Replacements in a nanobody against MoaD

The target was molybdenum cofactor biosynthesis protein MoaD from Prochlorococcus.

Target sequence: MESEKSNKIKVVLLSSIAEDLGWNEKFLTIEGSQMKVFSVWKLINSKLPQDNIIVSINQEITDMDAKINPNDEVAFMPMFTGG

Starting nanobody, numbered sequentially: EVQLVESGGGLVQPGGSLRLSCAASGRASSSDFMAWFRQAPGQEREFVAGINLSEGFILYADSVRGRFTNSRDNSKNTLYLQMNSLRAEDTAVYYCAAIDPDSDASSIFDDDFDYWGQGTLVTVSS

Folding the sequences together gives this model.
Amino acid sequence: MESEKSNKIKVVLLSSIAEDLGWNEKFLTIEGSQMKVFSVWKLINSKLPQDNIIVSINQEITDMDAKINPNDEVAFMPMFTGG
Amino acid sequence: EVQLVESGGGLVQPGGSLRLSCAASGRASSSDFMAWFRQAPGQEREFVAGINLSEGFILYADSVRGRFTNSRDNSKNTLYLQMNSLRAEDTAVYYCAAIDPDSDASSIFDDDFDYWGQGTLVTVSS
Repeated sequence: MESEKSNKIKVVLLSSIAEDLGWNEKFLTIEGSQMKVFSVWKLINSKLPQDNIIVSINQEITDMDAKINPNDEVAFMPMFTGG
Repeated sequence: EVQLVESGGGLVQPGGSLRLSCAASGRASSSDFMAWFRQAPGQEREFVAGINLSEGFILYADSVRGRFTNSRDNSKNTLYLQMNSLRAEDTAVYYCAAIDPDSDASSIFDDDFDYWGQGTLVTVSS
């Protein structure tokens, strides 16, 4: 039985980000110190960055500097103009 | 030239263990992100494990979680992959890869890696 400390996050891509990268979700297993949302973004983004990216942790909007905890779901979605 | 050299592959029975080594030199030895990939015959090359030295995290593919341990000996510029509880599906050529040290990047995708070793074969035979 593995320690509850963690070892999986879910990464979800929405809309044009999923289309550009070719997948909708992956699981990553992580050990060690603090990983932030932008660390995940760098791991998964092999193409030119899209401007105006909205990020969330567990369906709550946050920013690229937020820390990720074990078993979190991290989502990346494009910001569309308008309101 | 050749900046990453893998070793330690071989034939092993299911349930067995192997330790792979990757000796880094030149620019690859200064990389902040190094990783292991593997490719089985007829399959796409897949991410196995990575280590980010500046941020201090280690990343694993779900398929090897709890069985493989990624580590680095900075005094020898050597990346290690300890593989335990090996299964037939772990049979593959294992590659060491590094991202250029001038890049502030980490990645799970092989296209983002600048330096590659020649690979070491691991065969798990029942």

All structures and binding outcomes here were computed, and none was measured.

Relative to the starting sequence, p.Ile108Val with p.Phe109His made a poorer predicted binder. In CDR3, Ile108 had shared a backbone hydrogen bond with target Leu43, and Phe109 had rested against target Ile44. The mutant could not be placed reliably and was dropped. Losing hydrophobic bulk may have mattered, at either position.

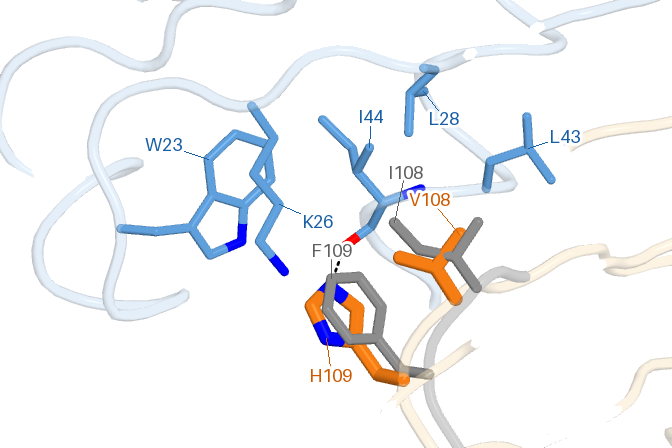
p.Ile108Val and p.Phe109His near target Leu43 and Ile44, with old side chains gray, new ones orange and target residues blue. Dashes in these pictures mark polar contacts in a single prediction; some don't hold up in repeat predictions, and the text doesn't count them.

Two CDR2 replacements, p.Asn52Asp and p.Phe57Ala, brought a predicted improvement. Position 52 had no consistent contact before or after. Phe57 had leaned on target Met35, whereas alanine only grazed target Ile30 and Glu31. The ring may have been too bulky here, though neither change was isolated. This mutant became the parent sequence.

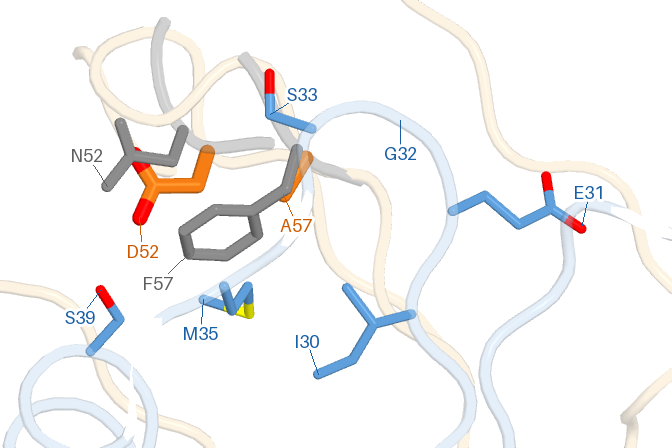
p.Asn52Asp and p.Phe57Ala near target Ile30, Glu31 and Met35.

With p.Ile58Met, the modelled binder gripped the target far worse. Ile58 in CDR2 had paired its backbone with target Glu31, and the mutant had no dependable pose. Methionine offers the same backbone groups, so the contacts did not explain the drop.

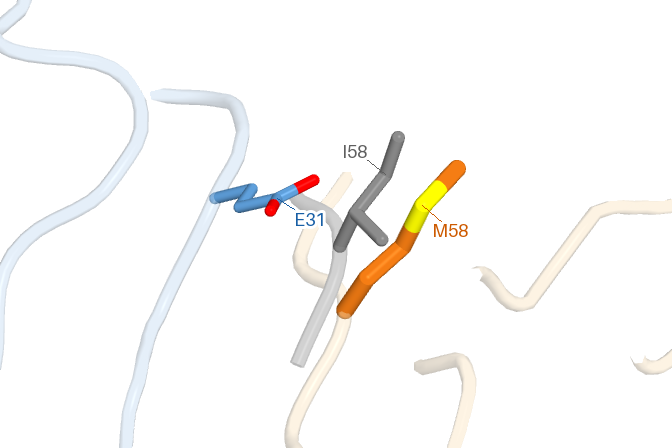
p.Ile58Met beside target Glu31.

Predicted binding after p.Phe33Pro with p.Ile58Val was greatly reduced. Phe33 in CDR1 had sat against target Leu43, with Ile58 bonded to target Glu31, but no convincing complex emerged for the mutant. Proline removes an aromatic ring and constrains the backbone, making it a plausible but unproven cause.

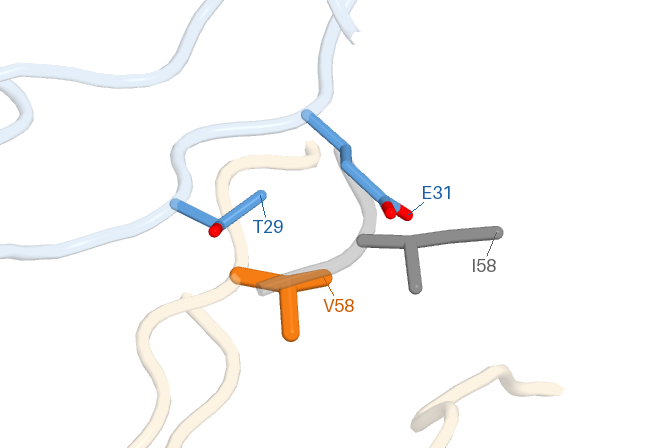
p.Ile58Val beside target Thr29 and Glu31.

Per the model, p.Ser106Thr moved binding neither up nor down. Ser106 in CDR3 had only brushed target Lys42 and Leu43. Threonine settled against that leucine and hydrogen-bonded to its backbone, but the added contact brought no evident benefit, and serine stayed.

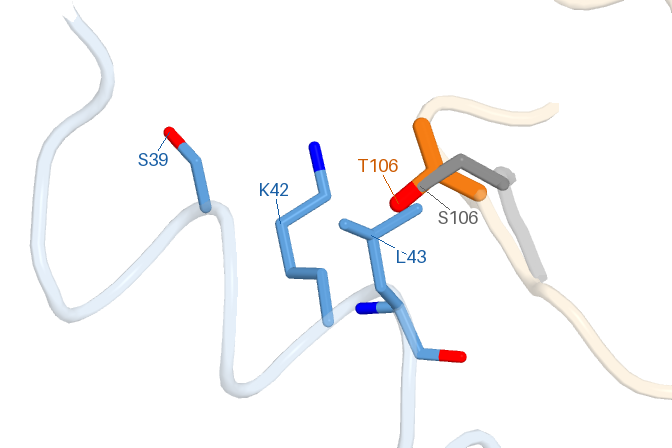
p.Ser106Thr near target Ser39, Lys42 and Leu43.

Relative to the parent sequence, p.Asp102Pro with p.Asp112Ala made a better predicted binder. Both lay in CDR3, where position 102 had no lasting contact in either form. Position 112 exchanged a hydrogen bond to target Ser46 for a light touch on target Lys47. The binder repositioned, bringing its Phe33 against target Phe38 and Lys42 and its Glu46 into a salt bridge with target Lys26, while its Glu55 released target Ser39. A stiffer, less acidic loop may have favored this arrangement. Both replacements were carried forward.

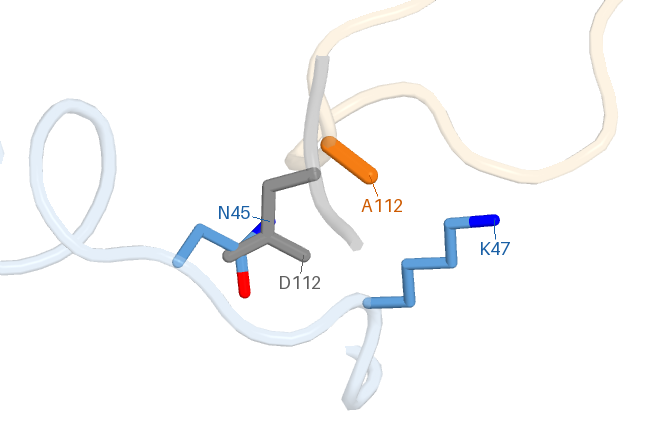
p.Asp112Ala near target Asn45 and Lys47, with the old binder overlaid on the new pose.

The replacement p.Asp52Leu caused a steep predicted decline. In the parent sequence, Asp52 now nestled against target Ser39 and hydrogen-bonded to it. Leucine, whose side chain cannot make that bond, lost regular contact, and the binder shifted, giving up the recent gains at its Phe33 and Glu46. The aspartate probably helped anchor the pose, and it was retained.

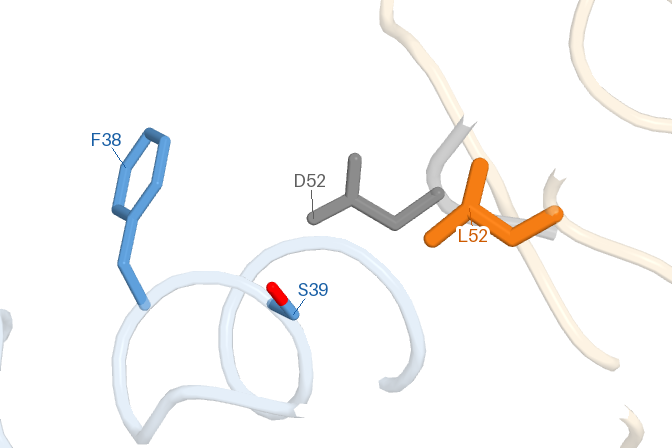
p.Asp52Leu near target Phe38 and Ser39.

With p.Gly56Pro in CDR2, the binder was predicted to grip better. Proline kept glycine's backbone bond to target Ser33 and added further hydrogen bonding there. Binder Phe33 reached target Ser39 and framework Phe47 met target Leu28, although binder Glu55 lost its salt bridge to target Lys36. Proline plausibly held the flexible turn in a suitable shape, and this mutant became the parent sequence.

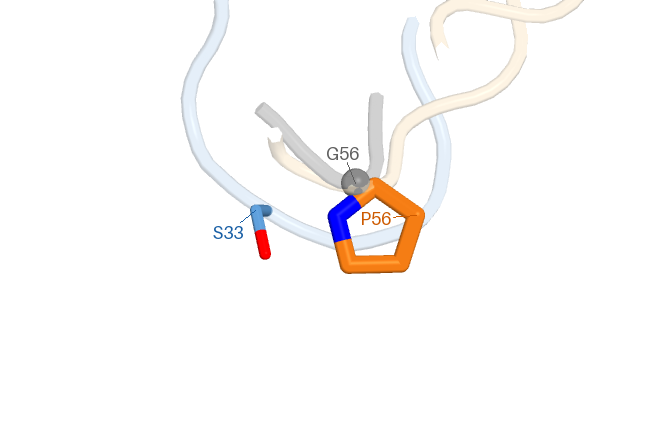
p.Gly56Pro beside target Ser33.

Modelled binding after p.Phe33Gln with p.Asp52Gln was sharply reduced. Phe33 had covered target Phe38, Ser39, Lys42 and Leu43, while Gln33 found no stable partner. Gln52 lost the bond to target Ser39 and merely skimmed Leu43, and the pose changed. Glutamine seemed too polar for the first site and too long for the second, but their effects could not be separated.

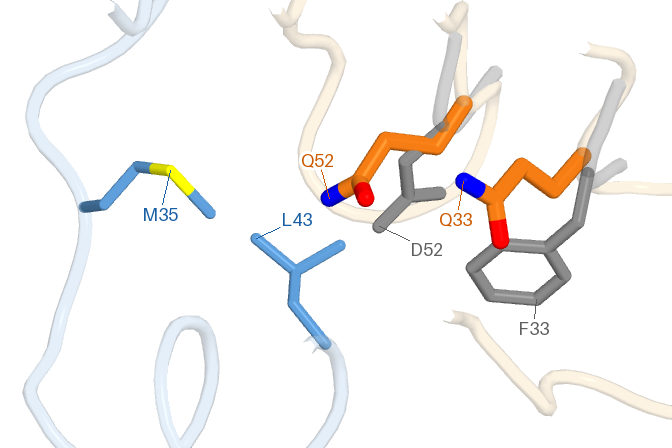
p.Phe33Gln and p.Asp52Gln near target Met35 and Leu43, with the old binder overlaid on the new pose.

In the model, p.Ile58Val with p.Ala112Trp left binding about level. Valine preserved the backbone bond to target Glu31. Tryptophan lay against target Leu48 and Pro49, which alanine had scarcely reached, while binder Glu44 lost its salt bridge to target Lys47. Neither replacement was kept. Valine's tolerance here cast more suspicion on the earlier Pro33.

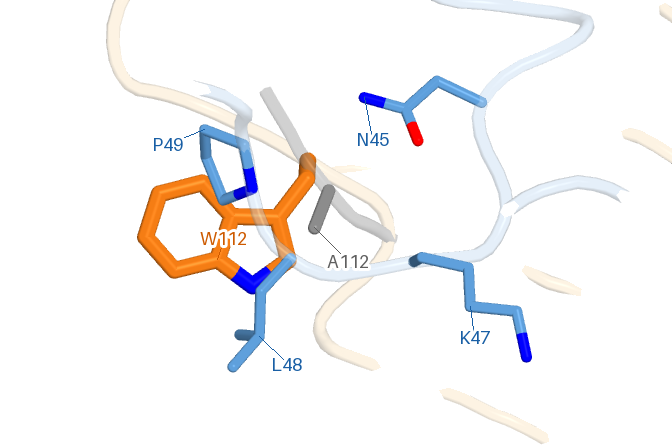
p.Ala112Trp near target Asn45, Lys47, Leu48 and Pro49.

Against the parent sequence, p.Ala57Phe with p.Ile58Lys made a far poorer predicted binder. Ala57 by now touched target Met35, and the restored ring spread across target Gly32 through Met35. Lysine maintained the backbone bond to target Glu31. However, binder Phe33 lost target Phe38 and binder Asp52 eased away from target Ser39, so the larger contact may have disturbed the fit nearby.

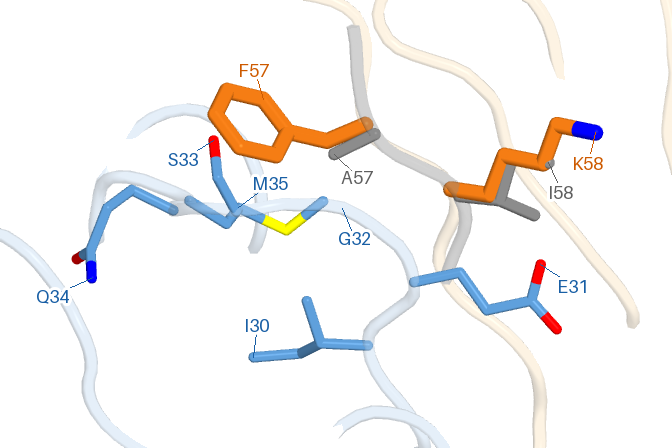
p.Ala57Phe and p.Ile58Lys along target Ile30 through Met35.

The replacement p.Gly50Ser produced a large predicted decline. Gly50, at the base of CDR2, had been in marginal contact with target Leu43, and the mutant gave no trustworthy pose. There may have been no room for even a small side chain.

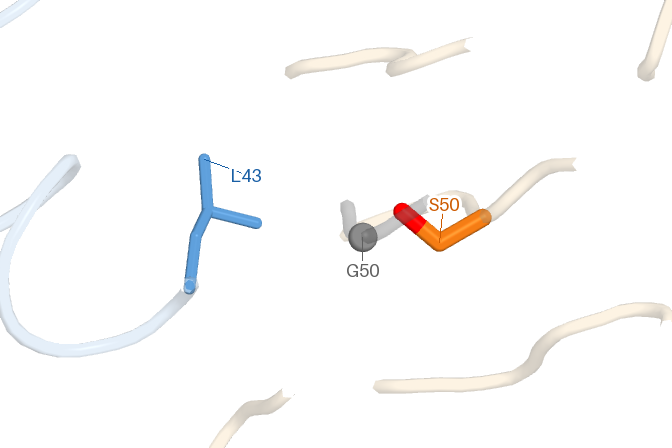
p.Gly50Ser beside target Leu43.

With p.Ala57Phe and p.Ile58Thr, the computed grip was far worse. The ring extended alanine's contact with target Met35 to target Gly32 and Ser39, while binder Asp52 lost its close fit on that serine. Threonine still paired with target Glu31. A large drop alongside different neighbors pointed to Phe57 as the likelier problem.

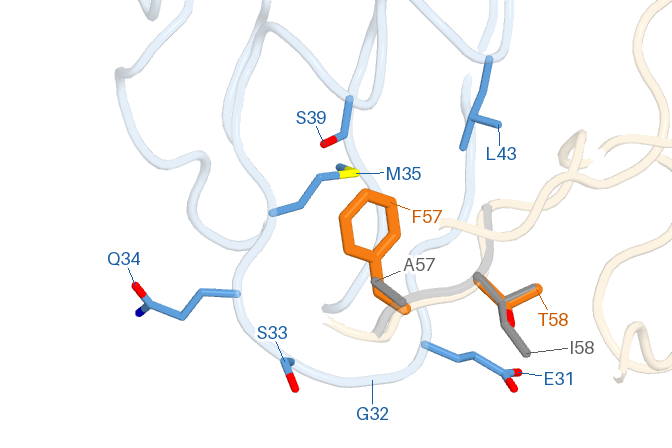
p.Ala57Phe and p.Ile58Thr near target Glu31, Gly32, Met35 and Ser39.

Predicted binding after p.Phe113Trp in CDR3 was reduced. Like phenylalanine, tryptophan pressed on target Leu43, and it added contact with target Ser46 and hydrogen bonds to the target backbone at Lys42 and Asn45. Binder Phe47 lost target Leu28, however, suggesting that the bigger ring compromised neighboring packing. Phenylalanine stayed.

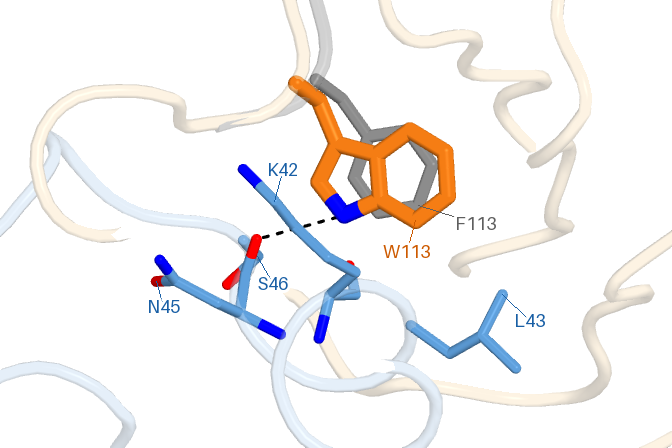
p.Phe113Trp among target Lys42, Leu43, Asn45 and Ser46.

According to the model, p.Ile58Lys with p.Asp111Glu moved binding little either way. Lysine again kept the bond to target Glu31, and its tolerance further implicated Phe57. In CDR3, Asp111 had hydrogen-bonded to target Trp41 and lain against Lys42, whereas glutamate made a backbone hydrogen bond to that lysine. The exchange appeared roughly even and was not adopted.

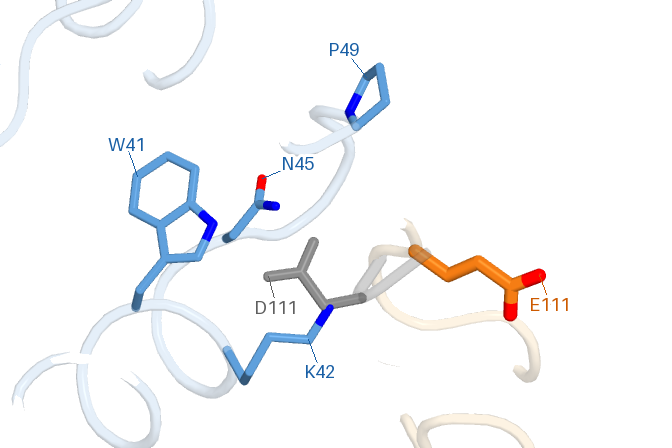
p.Asp111Glu near target Trp41 and Lys42.

Relative to the parent sequence, p.Ala112Ile made an equivalent predicted binder. Like tryptophan, isoleucine firmed up alanine's faint contact with target Leu48 and Pro49, while binder Glu44 lost its salt bridge to target Lys47. Binder Phe33 and Asp52 also gave up some packing. Gains and losses may have cancelled, and alanine remained.

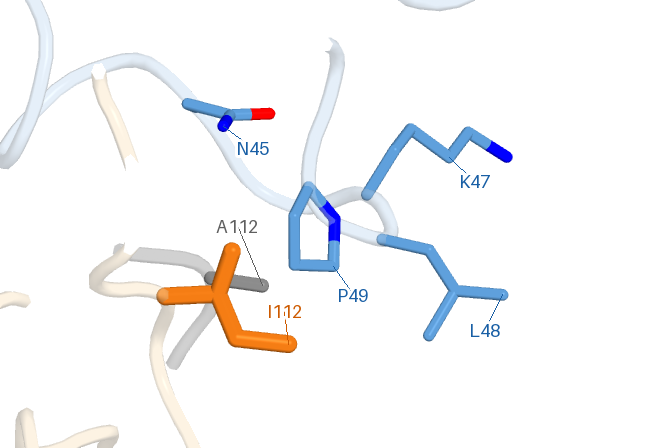
p.Ala112Ile near target Asn45, Lys47, Leu48 and Pro49.

The best design carried p.Asn52Asp, p.Gly56Pro, p.Phe57Ala, p.Asp102Pro and p.Asp112Ala. It had a confidently modelled interface and was predicted to bind far better than the start.

Final sequence: EVQLVESGGGLVQPGGSLRLSCAASGRASSSDFMAWFRQAPGQEREFVAGIDLSEPAILYADSVRGRFTNSRDNSKNTLYLQMNSLRAEDTAVYYCAAIDPPSDASSIFDDAFDYWGQGTLVTVSS

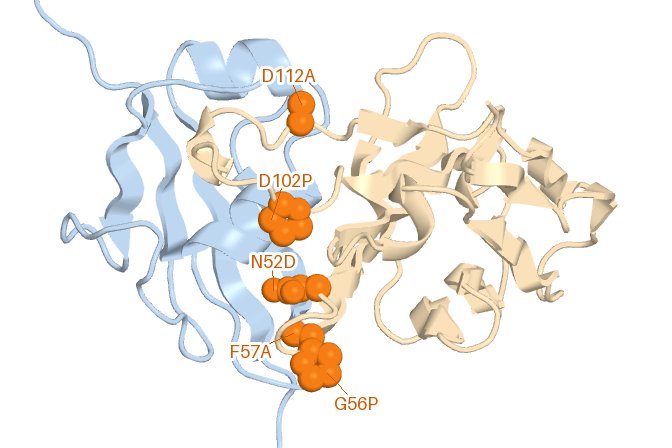
The whole final complex, with the target pale blue, the binder pale orange and side chains differing from the start as orange spheres.

Overall, the predictions favored hydrophobic cover over target Leu43, supplied by binder Phe33, Phe47, Leu59 and Phe113, with glycine at 50 apparently leaving room. They favored a short hydrogen-bonding aspartate at binder 52 for target Ser39, proline at 56 beside target Ser33, and probably a small residue at 57. Binder residues 58, 60 and 62 paired through their backbones with target Glu31, Thr29 and Phe27, while binder Glu44, Glu46 and Asp62 met target Lys47, Lys26 and Lys8. In CDR3, Pro102 and Ala112 were favored as a pair, and extra bulk at 106 or 112 earned nothing.

The predictions argued against leucine at binder 52, serine at 50, methionine at 58 and tryptophan at 113. Less directly, they disfavored restoring Phe57, replacing Phe33, or shrinking Ile108 and Phe109 together. Added contacts alone were a poor guide to predicted binding.